# Mutating a minibinder against a Catenulispora DivIVA domain protein

The target was a DivIVA domain-containing protein from Catenulispora, possibly a single domain of it: MDMADETARDLADWLLQEHARLPKRRYGSRRYVATDVIAFVGEVAARLYRGDLPETSWVRTTRFRTTTDLHSGYRMQPADELLSELQGRLAVARGGTDLAPGATTMIMRTERAGFRTTRNGGYDFQEVDMFLDQVIETLSQGQRPGAVPTFTRSRRGYATRDVDAFAEELRAYGSADPDYMSGP

The starting design was a 71-residue minibinder: QRVNYADYEIRVSYRGREETLSREILEEINARYPDIPPKTYGSQVRLVKRYFFEVYDIPADEITVELRRLR

The two are predicted to dock like this:
């Protein structure tokens, strides 16, 4: 048994253990449909037990159906945190860039960011979208997010309150852990 | 780490209607916004919402856009 196969199996064991600990609910707020999460975790684990390391982009772009009905589902925050940790561990196992704590979570939040639209003065659509793409690229390279630019105002654009709230999340993340950036 | 459209279908839900966007509509969206094509899942969702907002006057909070993996 070589070290690469042992590493992949250890990662699979970790994933299944953490998945078993994820909180479930049958009621209340929006939840991920349990069968979607179970199927995805099962496929990742199966590939890892074969010594096949999935690409981190597959984990990052995977989406689960959500439900508010009386069906068992996983609470979204803890599930997202597990997926973020899985991405980081996969990146290391694949010999890639070691990301900061919280970087994969911030990448996923940026991927999922949505803003209301307005006709009464907002931030330019293209400038905001380009910035979000740059955030994802920068964090994927193991770097801190850059400064949030001053967006051009446009009659039709993203609601400034929504964009400003997200920008504050990015600034808080960027100031939180000066010790992380030892990796490439 | 770019989203590959060939791997996804795009479904929209608005005003009681659900549909999968045709390739023709996706091409029209890309032609309408030629400057920087979306590089991520999120920017693709937002671009579709922008299209429906600008062309059909549907606010972003009245439309749900979901990229569903074809595999």
């Amino acid at each position: 048994m070589d070290m690469a196969d042992e590493t992949a199996r250890d990662l699979a064991d970790w994933l299944l253990q953490e998945h078993a600990r994820l909180p479930k609910r049958r009621y209340g707020s929006r939840r991920y449909v349990a069968t979607d999460v179970i199927a995805f975790v099962g496929e990742v684990a199966a590939r890892l037990y074969r010594g096949d390391l999935p690409e981190t982009s597959w984990v990052r772009t995977t989406r689960f159906r959500t439900t508010t009905d009386l069906h068992s589902g996983y609470r979204m925050q803890p599930a997202d945190e597990l997926l973020s940790e899985l991405q980081g561990r996969l990146a290391v196992a694949r010999g890639g860039t070691d990301l900061a704590p919280g970087a994969t979570t911030m990448i996923m939040r940026t991927e999922r960011a949505g803003f209301r639209t307005t006709r009464n003065g907002g931030y330019d659509f293209q400038e905001v979208d380009m910035f979000l793409d740059q955030v994802i690229e920068t964090l994927s390279q193991g770097q801190r997010p850059g400064a949030v630019p001053t967006f051009t105002r446009s009659r039709r654009g993203y609601a400034t309150r929504d964009v400003d709230a997200f920008a504050e999340e990015l600034r808080a993340y960027g100031s939180a852990d000066p010790d992380y950036m030892s990796g490439p | 780490q770019r989203v590959n459209y060939a791997d996804y279908e795009i479904r929209v839900s608005y005003r009681g209607r659900e549909e999968t966007l045709s390739r023709e509509i996706l091409e029209e969206i890309n032609a309408r916004y030629p400057d920087i094509p979306p590089k991520t899942y999120g920017s693709q969702v937002r671009l579709v919402k922008r299209y429906f907002f600008e062309v059909y006057d549907i606010p972003a909070d009245e439309i749900t856009v979901e990229l569903r993996r074809l595999r």

The site combined a helical surface of the target, including Glu111, Phe125, Gln126, Asp129 and Asp133, with loop residues, notably Arg63 and the stretch from Ala113 to Arg119. The starting binder laid its second helix across this surface, and the loops at either end of that helix extended the contact.

All structures and outcomes here were computed, and none has been tested by experiment. Each design was made from the current lead, initially the starting sequence, and compared with it.

## T40W

T40W was predicted to be neutral. Binder Thr40, in the loop before helix 2, had hydrogen-bonded to target Asp133 and packed against Asp133 and Ile136. Tryptophan kept the packing but lost the hydrogen bond, while neighbouring binder Lys39 gained a salt bridge to target Glu137. The gain may have offset the loss, and there was evidently room for a large ring. The starting design remained the current lead.

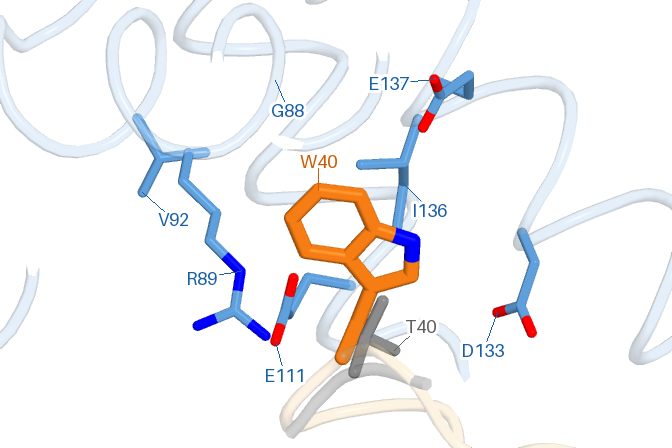
T40W near target Asp133, Ile136 and Glu137, with the old binder laid onto the new pose, the old side chain in gray, the new one in orange and target residues in blue. In every panel, a dashed line is a polar contact in that particular model; a bond that most other predictions lack is treated as absent in the text.

## F53Y

The prediction for F53Y was deleterious. Binder Phe53, on helix 2, had nestled against target Thr117, Thr118, Arg119 and Phe125, and with tyrosine the binder could no longer be placed reliably. Only a hydroxyl had been added, which suggests that the tip of the ring had little spare room, or no partner to repay the cost of burying a polar group.

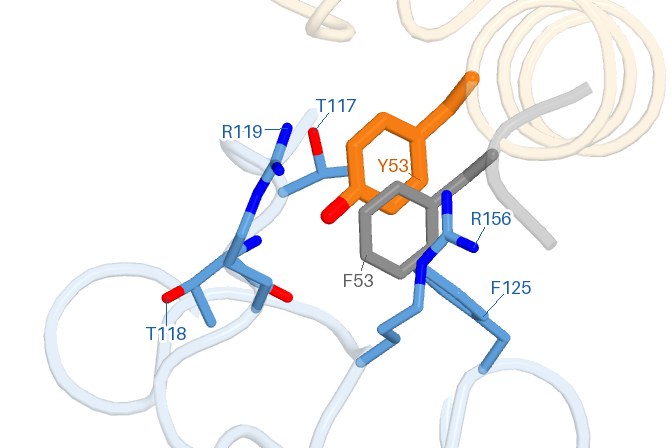
F53Y with target Thr117, Thr118, Arg119, Phe125 and Arg156.

## T40K + R69K

Together, T40K and R69K were predicted to be strongly deleterious. Binder Thr40 had supplied its hydrogen bond to target Asp133, and binder Arg69, on strand 3, had rested on target Trp58. The model gave no dependable complex for the double mutant. Lysine lacks both threonine's short-reach hydroxyl and arginine's flat guanidinium, which stacks well on aromatic rings, so either change could have contributed.

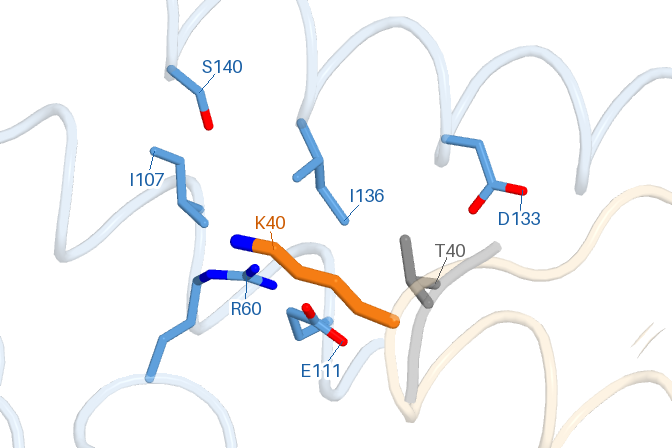
T40K near target Arg60, Glu111, Asp133 and Ile136, with the variant laid onto the earlier design's pose.

## R50M + P59L

R50M + P59L came out as strongly deleterious in the prediction. Binder Arg50, on helix 2, had packed against target Phe125, whereas Pro59, in the following loop, only grazed target Thr117. The variant's position on the target was uncertain. Methionine removed a positive charge beside an aromatic ring, and leucine removed proline's restraint on the loop backbone; this design could not separate the two effects.

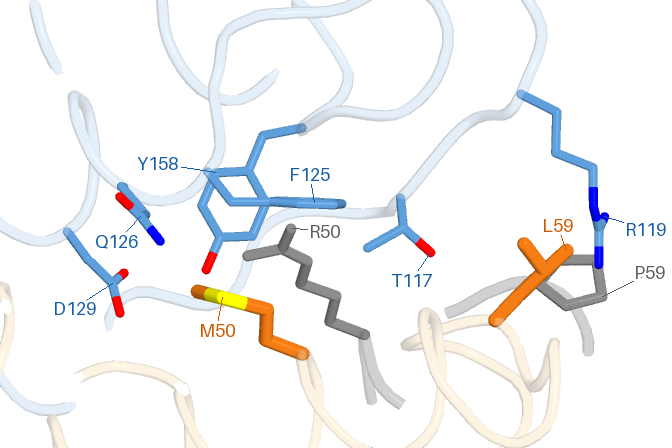
R50M + P59L with target Thr117, Arg119, Phe125, Gln126 and Asp129.

## R46W + F53K

A strongly deleterious effect was predicted for R46W + F53K. Binder Arg46, on helix 2, had formed a salt bridge with target Asp129, hydrogen-bonded to the backbone of Ala113 and packed on Leu132. Binder Phe53 had occupied the niche beside target Phe125. No convincing binding mode remained. The pair put a bulky ring where a cation had met an acid, and a cation where a ring had lain beside target Arg119, so both were plausible mismatches.

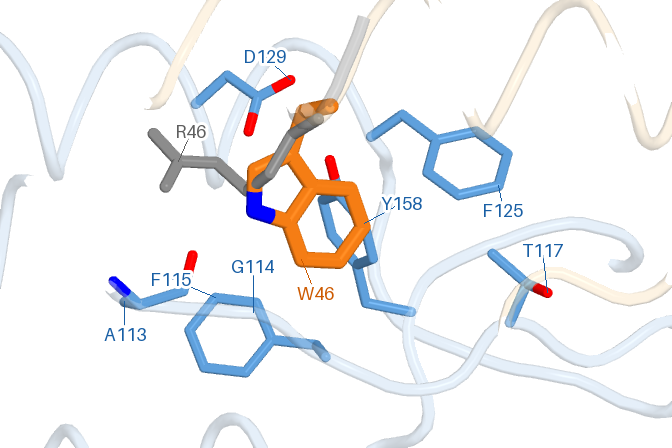
R46W near target Ala113, Phe115 and Asp129, with the variant laid onto the earlier design's pose.

## T40R + E54D

T40R + E54D was predicted to be deleterious. Binder Arg40 kept the packing on target Ile136 and reached Glu137 for a salt bridge, but it gave up threonine's contacts with Asp133 and came close to the like charge of target Arg60. On helix 2, binder Glu54 had only brushed target Phe125 and Arg156, and the shorter Asp54 formed a salt bridge with Arg156. The new ion pairs were not enough, perhaps because exposed salt bridges earn little against a lost hydrogen bond and nearby repulsion.

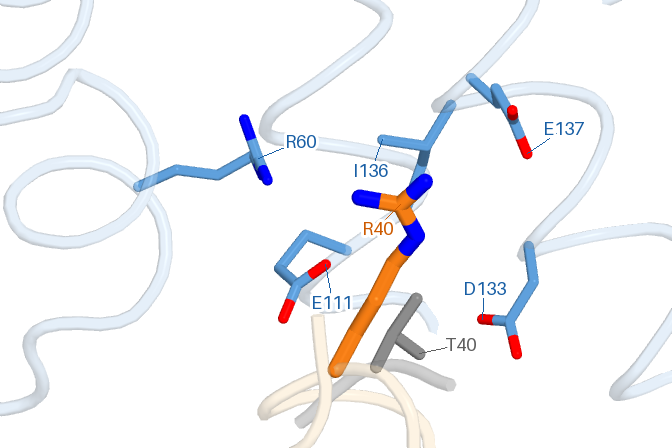
T40R with target Arg60, Asp133, Ile136 and Glu137.

## E54Y

On its own, E54Y was also predicted to be deleterious. Binder Tyr54 packed against target Phe125 and Arg156, which glutamate had scarcely reached, and contacts shifted along helix 2. Binder Val45 met target Arg63, and binder Arg46 and Arg50 gained salt bridges to target Asp133 and Asp129, respectively. However, binder Tyr41 lost its packing on target Arg63, and Arg46 lost its hydrogen bond to the target's Ala113 backbone. The ring may have nudged the helix out of a better seat.

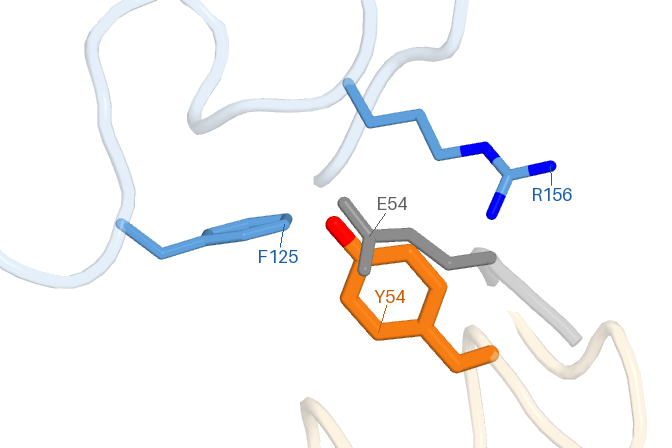
E54Y with target Phe125 and Arg156.

## P37N + D61E

P37N + D61E was predicted to be beneficial and became the current lead. Position 37, in the binder loop before helix 2, made no lasting target contact as either proline or asparagine. In the loop after the helix, binder Glu61 kept aspartate's packing on target Arg116 and added a hydrogen bond to the backbone of Thr117. The extra methylene probably provided the reach, although an effect of Asn37 on loop shape could not be excluded.

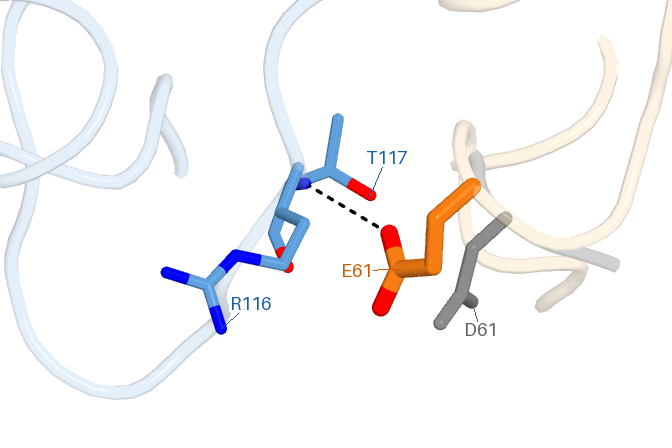
D61E with target Arg116 and Thr117.

## R11E + S43N

For R11E + S43N, the predicted effect was strongly deleterious. Binder Arg11, on strand 1, had no persistent contact with the target, but Ser43, early in helix 2, had hydrogen-bonded to target Asp133. The double mutant had no well-defined pose. Asparagine may have been too large to reproduce serine's close hydrogen bond, though the charge reversal at position 11 could also have disturbed the binder itself.

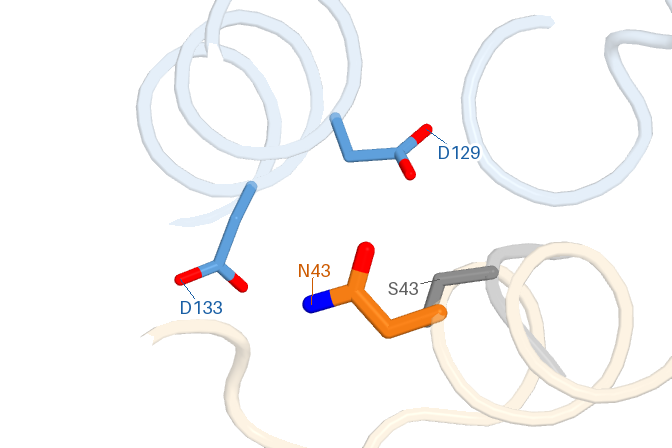
S43N with target Asp129 and Asp133.

## R11D + E54K

The combination of R11D and E54K was predicted to be deleterious. Binder Asp11 stayed clear of the target, as arginine had. Binder Lys54 packed on target Phe125 and Arg156 more than glutamate did, while adjacent binder Phe53 lost contact with target Thr118. A positive charge beside Arg156 may have been unfavorable, but Asp11 was not cleared of blame. As with tyrosine, more packing at position 54 did not yield a better design.

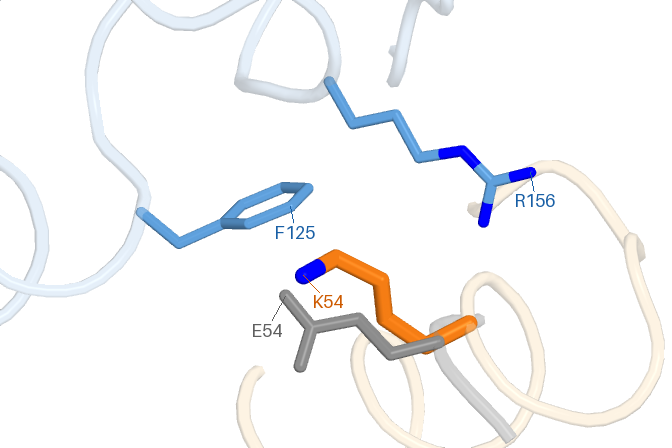
E54K with target Phe125 and Arg156.

## R17E

R17E made no appreciable difference and was predicted to be neutral. Binder position 17, on strand 2, had no steady contact with the target before or after, which probably explains why reversing its charge was tolerated. The mutation was not carried forward.

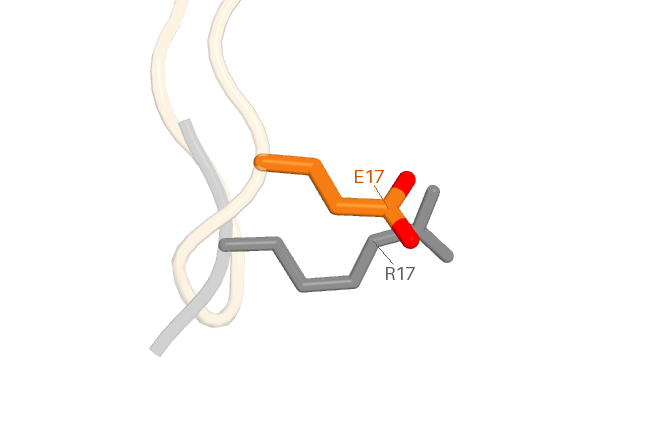
R17E, with no target residue close enough to be drawn.

## R50L

The single mutation R50L was predicted to be strongly deleterious. Binder Arg50 had lain against target Phe125, and with leucine the model could not settle on a complex. Both leucine here and methionine in the earlier pair had offered hydrophobic surface without charge. Arginine's contribution therefore seemed to go beyond simple packing, perhaps through a cation–π interaction or attraction to nearby target Asp129.

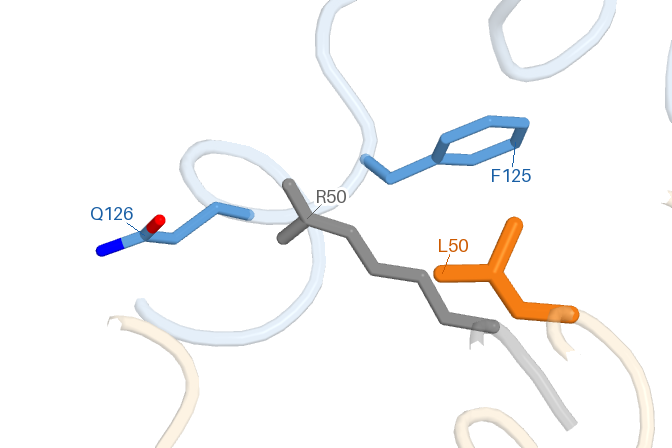
R50L with target Phe125 and Gln126.

## T40R + F53W

T40R + F53W gave a strongly deleterious prediction. In the current lead, binder Thr40 still engaged target Asp133 and Ile136. Binder Phe53 packed among target Thr117, Thr118, Arg119, Phe125 and Arg156, with a backbone hydrogen bond to Arg119. The variant could not be docked with confidence. An oversized indole would fit with the earlier tyrosine result, but Arg40 had also appeared in a deleterious pair, so neither mutation could take sole blame.

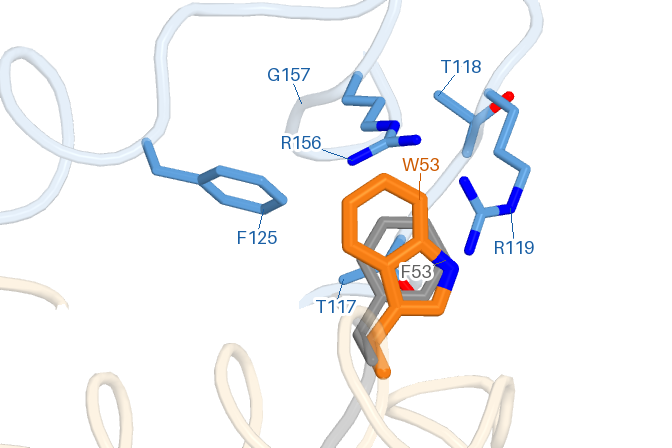
F53W near target Thr117, Arg119, Phe125 and Arg156, with the variant laid onto the earlier design's pose.

## I36Y

I36Y was predicted to be beneficial. In the current lead, binder Ile36, in the loop before helix 2, made only glancing contact with target Gln126. Tyrosine packed along target Gln126, Asp129 and Met130 and hydrogen-bonded to Asp133, while binder Asp35 gained a backbone hydrogen bond to Gln126. A long ring with a polar tip seemed well suited to this underused, partly polar helical surface. The design became the current lead, keeping Asn37 and Glu61.

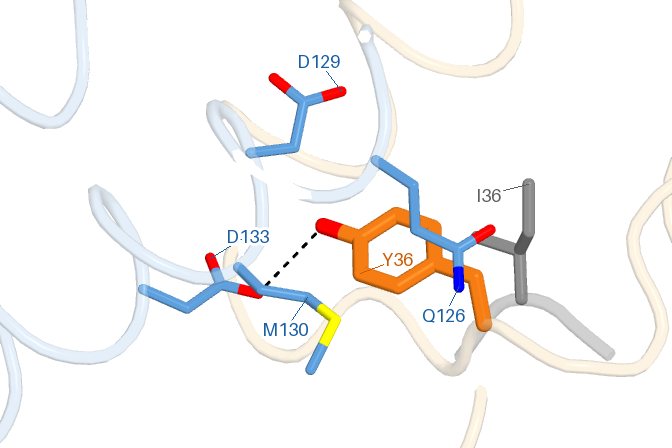
I36Y with target Gln126, Asp129, Met130 and Asp133.

## I10V + R46K

The predicted effect of I10V + R46K was beneficial, and both mutations joined the current lead. Binder position 10, on strand 1, stayed out of the interface. Binder Lys46 retained arginine's hydrogen bond to the target's Ala113 backbone and its packing on Asp129, and added packing on Phe115. The salt bridge to Asp129 was lost, as was the contact of binder Phe53 with target Thr118. These contacts did not clearly explain the gain; the slimmer lysine may have fitted better, or Val10 may have helped the fold.

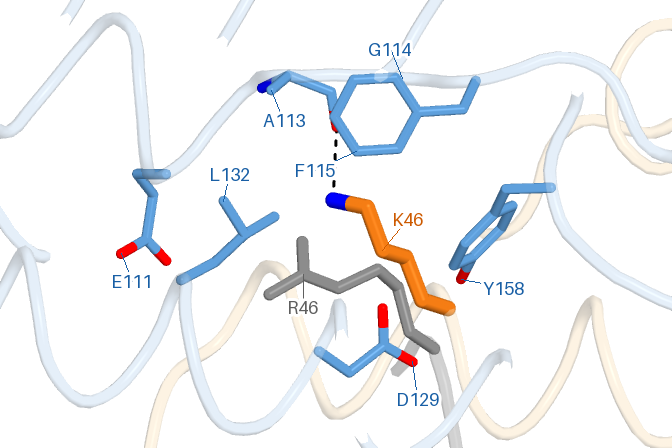
R46K with target Ala113, Phe115, Asp129 and Leu132.

## G42Y

G42Y was predicted to be strongly deleterious. Binder Gly42, near the start of helix 2, had made a backbone hydrogen bond to target Glu111. Tyrosine packed on target Arg63 and Glu111, but that bond disappeared. The first turn of a helix offers free backbone amides to a carboxylate, and a bulky side chain probably obstructed this close approach.

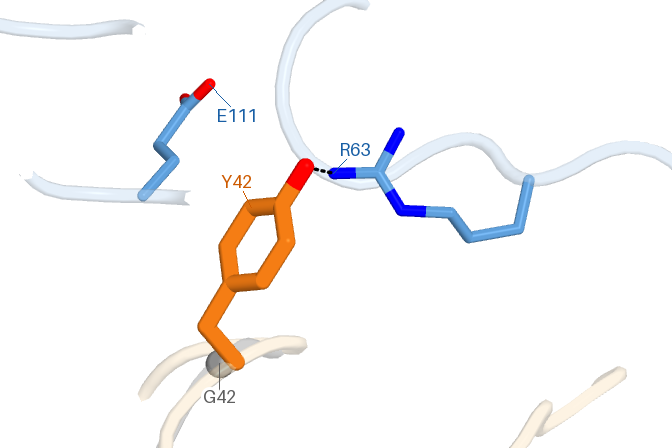
G42Y with target Arg63 and Glu111.

## The final design and its interface

The best design overall carried I10V + I36Y + P37N + R46K + D61E: QRVNYADYEVRVSYRGREETLSREILEEINARYPDYNPKTYGSQVKLVKRYFFEVYDIPAEEITVELRRLR

It was predicted to be a large improvement on the start, with a confidently modelled interface. In this model, binder Tyr36 still packed on target Gln126 and Met130, but its hydrogen bond to Asp133 was absent, making the packing the more consistent feature.

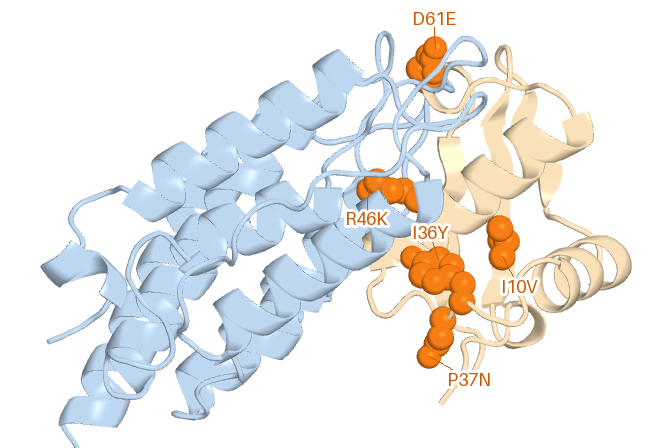
The whole final complex, with the target in pale blue, the binder in pale orange and the side chains that differ from the start as orange spheres.

The predictions favored a close fit at the start of binder helix 2. The backbones of Tyr41 and Gly42 bonded to target Glu111, with glycine leaving room, and the small hydroxyl side chains of Thr40 and Ser43 engaged target Asp133, although position 40 also tolerated tryptophan. Further along the helix, they favored a cation at binder position 46 by target Ala113 and Asp129, arginine at 50 against target Phe125, and phenylalanine at 53 between target Phe125 and the Thr117–Arg119 loop. In the flanking binder loops, the preferred design had tyrosine at 36 over target Met130, Asp57 paired with target Arg119, and Ala60 and Glu61 hydrogen-bonded to target Thr117.

The predictions argued against bulk at binder position 42, an aliphatic replacement at 50 and a larger ring at 53. Long cations at 40 and asparagine at 43 were also suspect, though they appeared only in pairs. No design with a replacement for Glu54 improved on its lead, and added contacts were generally a poor trade where they displaced hydrogen bonds involving the backbone.